User: The target is a DNA-binding protein from Actinomycetota: MAGPPRFLTLTDVAETLNTSSAQVYALVRRGELPAIKLGGRGQWRVEAEKLEEYIAGLYRATEEYVERHPFVDTETPDQPVVDEPEQAGEAG

The starting nanobody, numbered sequentially, is: QVQLQESGGGLVQAGGSLRLSCAASGSGATVGFVTWYRQAPGKQREWVATMLTSGKTYYASSVEGRFTLSRDNAKNTVYLQMNSLKPEDTAVYYCNLLQGIKHYWGQGTQVTVSS

A model of the two together, with the target as the first chain:
Amino acid sequence: MAGPPRFLTLTDVAETLNTSSAQVYALVRRGELPAIKLGGRGQWRVEAEKLEEYIAGLYRATEEYVERHPFVDTETPDQPVVDEPEQAGEAG
Amino acid sequence: QVQLQESGGGLVQAGGSLRLSCAASGSGATVGFVTWYRQAPGKQREWVATMLTSGKTYYASSVEGRFTLSRDNAKNTVYLQMNSLKPEDTAVYYCNLLQGIKHYWGQGTQVTVSS
């Protein structure tokens, strides 16, 4: 390698974000993460600077969310409420 | 706001070892995408090694197998372990942090390898 990597694979991005390649592909296809498509086989590449810019954007969005939704000790995390539907639907 | 400080340089005999540190400080500073460069007198700056935010590492062929990157997130610091040093490794070593759309540079640390 003659210099710092400029373009990353979707696998590299997935490792960086600690998520699946499928989720990264979805980000790219929705236009949320800028990328380039190489060749007819649909190989995708993400510029390292664009990934870092994307991450910085997530930090800003999270900061705005936290300011608008102050934490309280009794708050339930952002996860599906499973007690009512799943308890009613679970068969032994 | 983001500040980088290199340290750990010095004078060492050929075959010896040094560990360079690149510590980031300031509001919001995180050692994610870090690159080491070096510059010898009268020469152009040369790429040495890069650690991605993921921790994946890349090395110039001239240092591969001898230099190793590592990161301590608690100290917000990237290390460059330099083993089997050669006189050709003599240079000022600089770290660069890519964060957001900006590149941040330290002041450099001198490494001198005597034969």

Reply: All structures and binding outcomes here are computational estimates, and none has been measured.

User: The first trial is T53→R/G100→W. The binder's T53 touches target T16 and hydrogen-bonds to E52, while its G100 grazes target E49, E52, E53 and A56. Should I worry about binding?

Reply: Yes, it is predicted to worsen. No reliable pose emerges. Both edits add bulk that may not fit, but their effects cannot be separated.

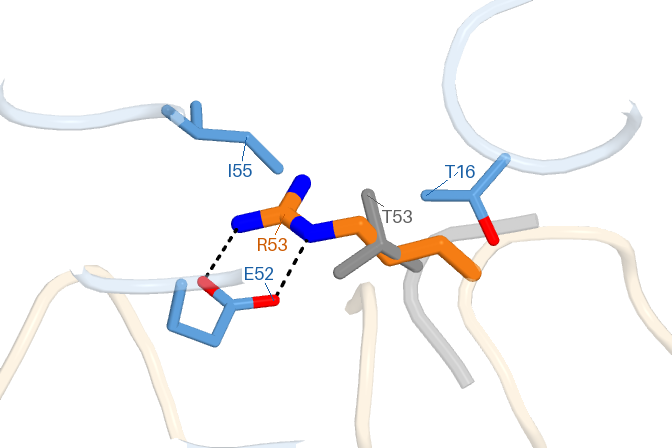
T53→R near target T16, E52 and I55, with the old side chain gray, the new one orange and target residues blue. Each close-up shows one of several predicted models, with close polar atoms joined by dashes; the text goes by what most predictions agree on, which may be fewer bonds.

User: Is G100→N beneficial, at that same lightly touching CDR3 glycine?

Reply: No, it is predicted to be very detrimental. The binder's placement becomes uncertain. In this setting, the loop may rely on glycine's small size or flexibility.

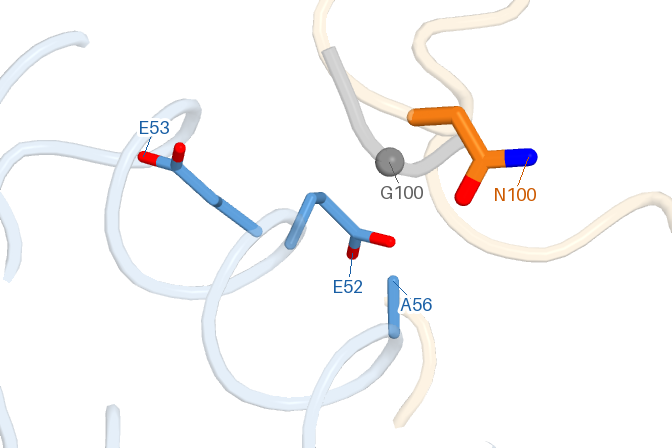
G100→N near target E52, E53 and A56.

User: The binder's I101 rests against target E53. Does I101→P make a better or a worse binder?

Reply: A better one, by prediction, and it becomes the running best. Proline makes no steady target contact in this model, so it may help by restricting the CDR3 backbone.

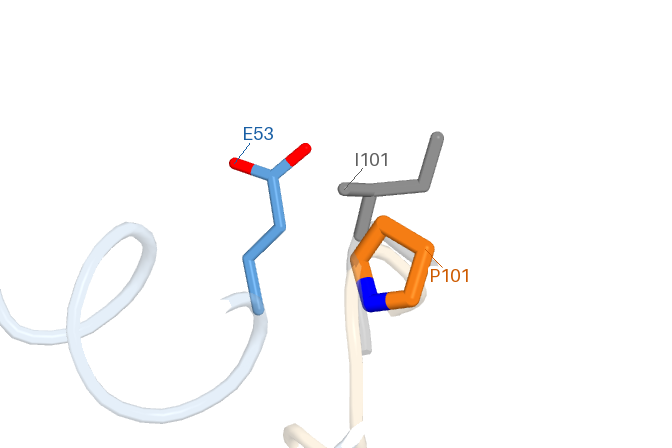
I101→P near target E53.

User: With that proline in place, G100 still only grazes the target. Should G100→R be avoided?

Reply: As a lone edit here, yes: predicted binding drops sharply. There is no dependable pose, so a positive charge near the target's glutamates seems insufficient by itself.

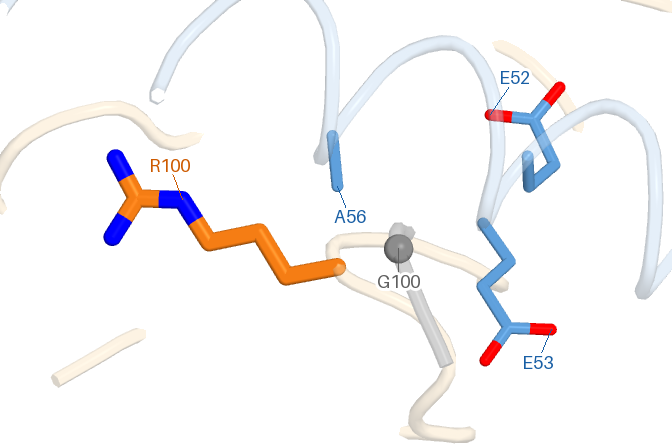
G100→R laid onto the earlier design's pose, near target E52, E53 and A56.

User: Next is L52→I/G100→R, where the binder's L52 in CDR2 touches target L8. Could this wreck binding?

Reply: No, it is expected to enhance it, and both edits join the running best. I52 keeps target L8 and adds D12. R100 hydrogen-bonds through its backbone to target E52, lies against A56 and Y59, and also hydrogen-bonds to that tyrosine. The binder's F33 gains P4 and P5, and S54 bonds to D12, though T53 loses its bond to E52.

Since arginine alone fares badly, isoleucine may adjust the seating so that the long side chain can lie along the target helix. L52→I is untested alone.

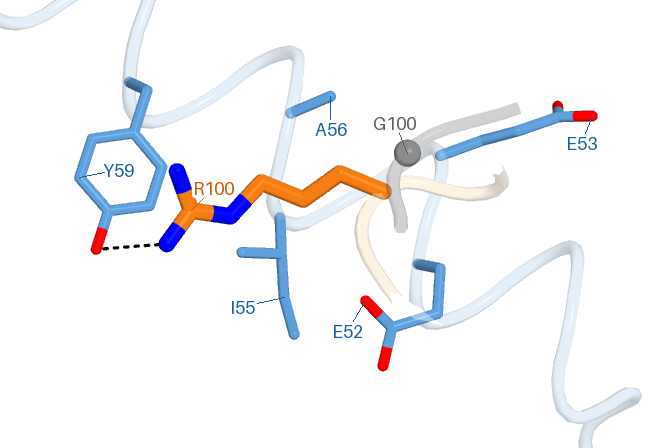
G100→R near target E52, E53, I55, A56 and Y59.

User: The binder's Y58 touches target P5, and P101 now meets target E49, E52 and E53. Does Y58→F/P101→D help?

Reply: No, the prediction is much poorer. F58 touches M1 and P5, and D101 sits against E52 and E53. The binder's F33 and T35 lose P4, and K56 loses its packing with D12. Aspartate beside glutamates suggests charge repulsion, though the missing tyrosine hydroxyl could contribute.

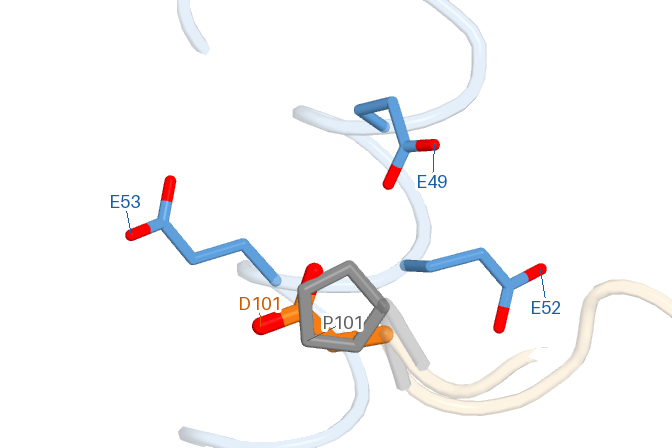
P101→D near target E49, E52 and E53.

User: The binder's L98 nestles against target A48, E49 and E52. Is L98→A better or worse?

Reply: Far worse, as modelled, with no trustworthy pose. Leucine probably fills the space over A48 and the glutamates' nonpolar stems, which alanine cannot reach.

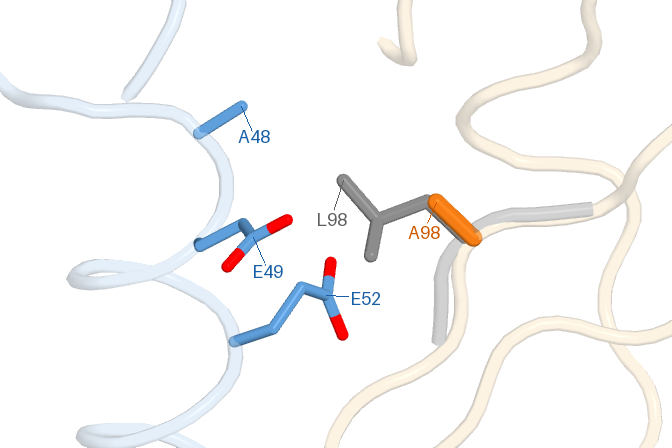
L98→A laid onto the earlier design's pose, near target A48, E49 and E52.

User: Should I avoid Y58→W, which replaces the binder's tyrosine against target P5?

Reply: Yes, computed binding falls steeply, and the pose is unresolved. Aromatic rings often stack well with proline, but tryptophan may be the wrong shape here.

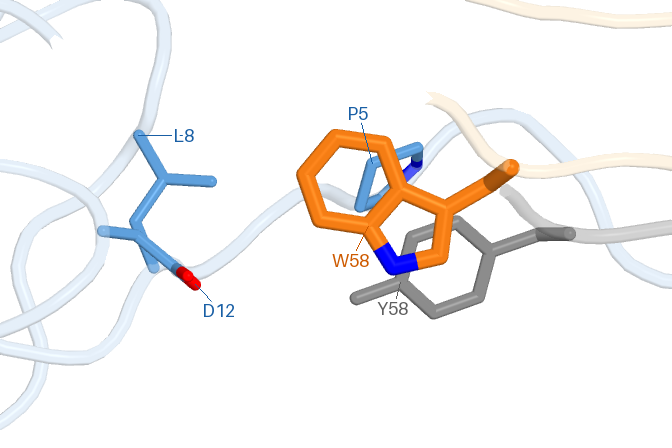
Y58→W near target P5, L8 and D12.

User: The binder's own Y59 has no steady target contact, and its Q99 just brushes target E52. Is Y59→K/Q99→F a threat to binding?

Reply: No, binding is predicted to improve, and the running best takes both edits. K59 makes no lasting contact either, and F99 still only brushes E52. The contacts do not explain the gain, and neither edit can be credited alone.

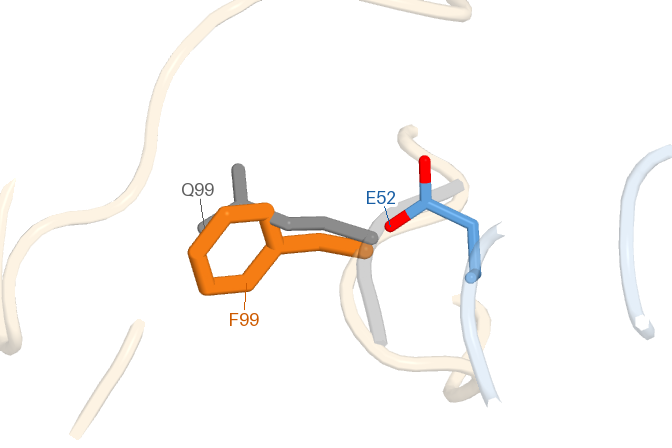
Q99→F near target E52.

User: The binder's V31 makes no steady target contact, while P101 touches target E52 and E53. Is V31→L/P101→L useful?

Reply: No, it is predicted to do substantial harm. No convincing pose forms. Losing proline's rigidity would fit the earlier results at 101, but V31→L may share the blame.

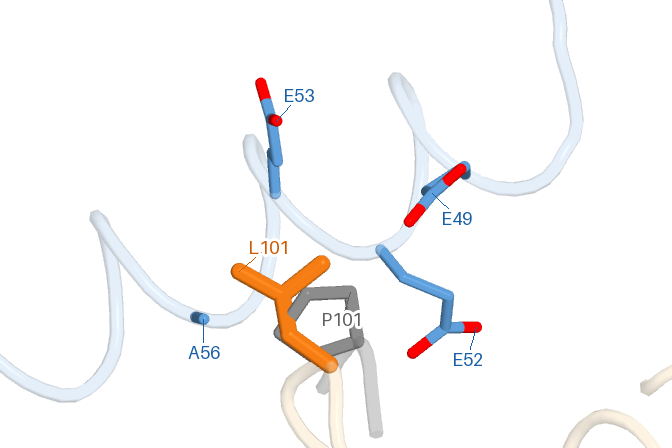
P101→L near target E49, E52, E53 and A56.

User: The binder's S54 touches target E15, and L98 covers target A48, E49 and E52. Which way does S54→L/L98→F go?

Reply: Toward a much worse predicted binder, with no settled placement. Leucine may suit the charged E15 poorly, or phenylalanine may crowd the helix at A48; this trial cannot say which.

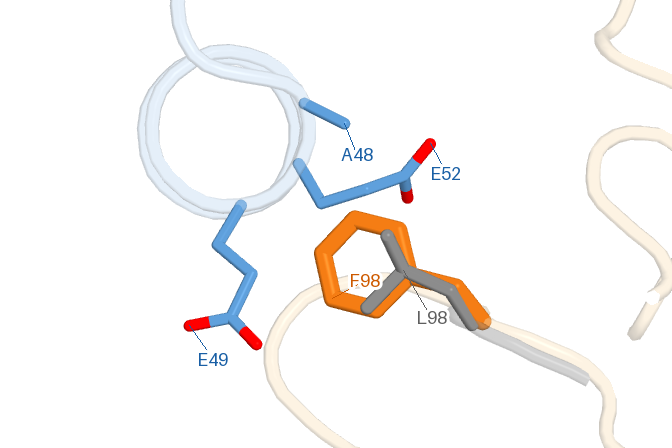
L98→F laid onto the earlier design's pose, near target A48, E49 and E52.

User: The binder's Y58 now touches target M1 and P5. Its R100 bonds to target E52 and Y59 and lies along I55, A56 and Y59. Should Y58→L/R100→H be avoided?

Reply: Yes, expected binding drops heavily, and the pose is unclear. Leucine lacks tyrosine's flat ring, and histidine lacks arginine's reach and dependable charge. Either loss could matter.

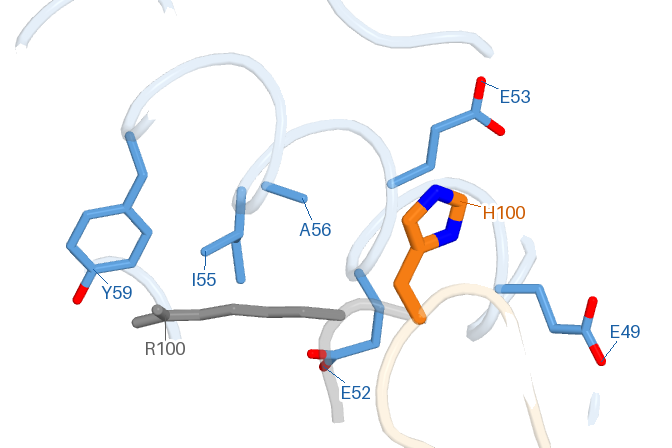
R100→H near target E49, E52, E53, I55, A56 and Y59.

User: The binder's F33 contacts target P4, P5 and A48, with Y58 on M1 and P5. Is F33→E/Y58→P cause for concern?

Reply: Yes, binding is predicted to be far weaker, without a credible pose. Glutamate brings charge to a nonpolar patch, and proline may distort the binder's strand, so both are plausible causes.

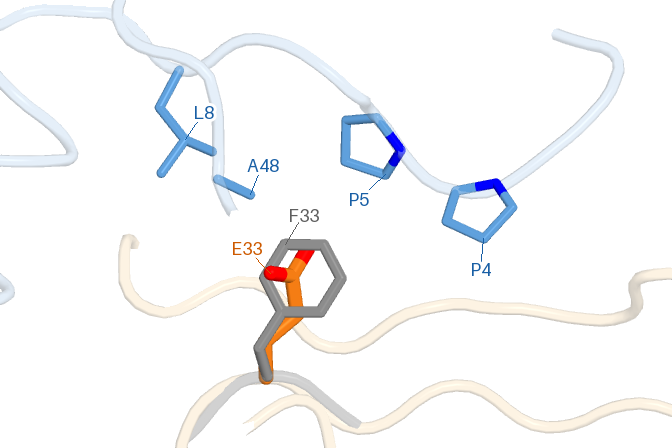
F33→E laid onto the earlier design's pose, near target P4, P5, L8 and A48.

User: Is F33→I beneficial, putting another hydrophobic residue against target P4, P5 and A48?

Reply: No, it is modelled as detrimental. I33 loses both prolines and only skims A48 and E52. The binder's K56 also loses packing with D12, and R100 with I55. The broad ring seems to matter beyond hydrophobicity alone.

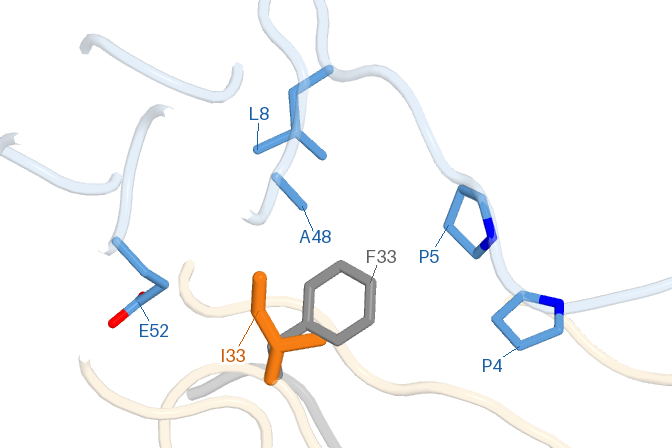
F33→I near target P4, P5, L8, A48 and E52.

User: The binder's T50 sits against target P4 and P5, and R100 spans target E52, I55, A56 and Y59. Is T50→W/R100→Y better or worse?

Reply: Much worse, according to the prediction, and no reliable pose appears. Tryptophan may crowd the prolines, while tyrosine may not reproduce arginine's contacts.

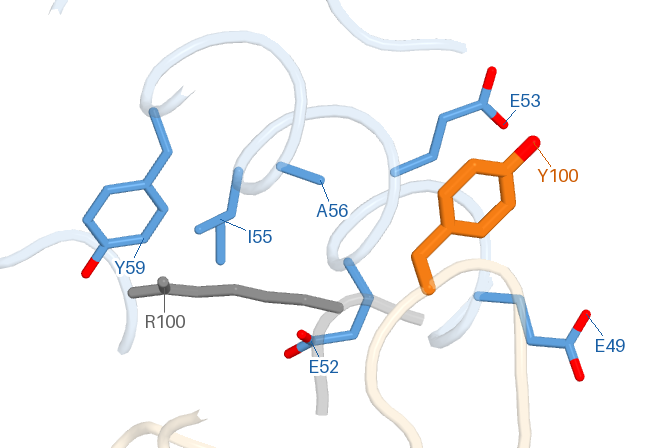
R100→Y near target E49, E52, E53, I55, A56 and Y59.

User: Should R100→Y be avoided on its own, replacing the same arginine along the target helix?

Reply: Yes, predicted binding drops. Y100 touches target E52, E53 and A56, but loses I55, Y59 and arginine's hydrogen bonds, which probably explains the decline. The binder's T53 regains its bond to E52, while P101 loses its glutamate contacts and K56 its packing with D12. The milder drop suggests that T50→W adds harm in the previous trial.

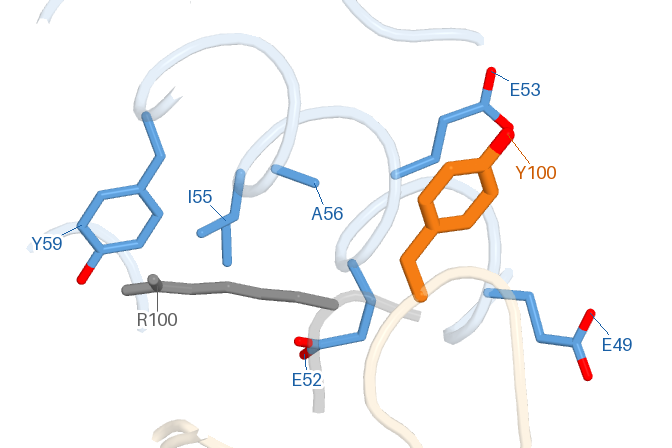
R100→Y alone, near target E49, E52, E53, I55, A56 and Y59.

User: Which design is best overall?

Reply: The one carrying L52→I/Y59→K/Q99→F/G100→R/I101→P. It is predicted to bind far better than the start, with moderate confidence in the modelled interface.

Its sequence is: QVQLQESGGGLVQAGGSLRLSCAASGSGATVGFVTWYRQAPGKQREWVATMITSGKTYKASSVEGRFTLSRDNAKNTVYLQMNSLKPEDTAVYYCNLLFRPKHYWGQGTQVTVSS

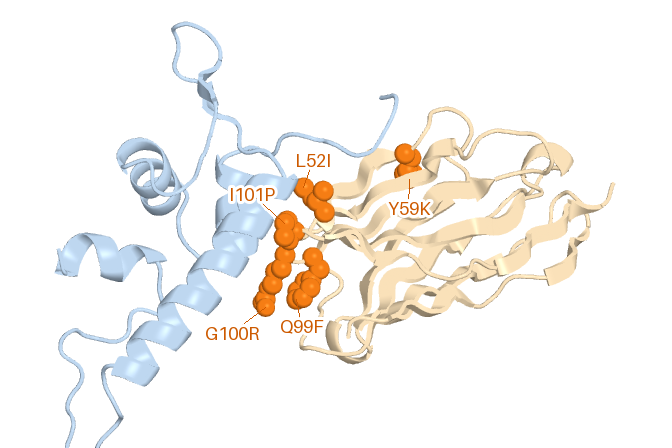
The final complex, with the target pale blue, the binder pale orange and side chains that differ from the start as orange spheres.

User: What does this target want from a binder?

Reply: The predictions favor close, largely aromatic cover for the target's N-terminal stretch, M1 to P5. The binder supplies F33, Y58 and framework W47, alongside the smaller T35 and T50. Nearby, I52 meets target L8 and D12, K56 forms a salt bridge with D12, and T53 and S54 touch T16 and E15. The contacts of T35, W47 and K56 go untested by edits.

Along the target's helix from A48 to Y59, they favor leucine at binder position 98, proline at 101, and a long, hydrogen-bonding arginine at 100, provided isoleucine is at 52. The binder's H103, also unedited, bonds to target E49. Its K59 and F99 help as a pair, for unclear reasons.

The predictions disfavor shrinking L98, removing the ring at 33, tryptophan at 58, and asparagine or tyrosine at 100. Paired edits also warn, less decisively, against bulk at 50 and negative charge at 101 beside the target's glutamates.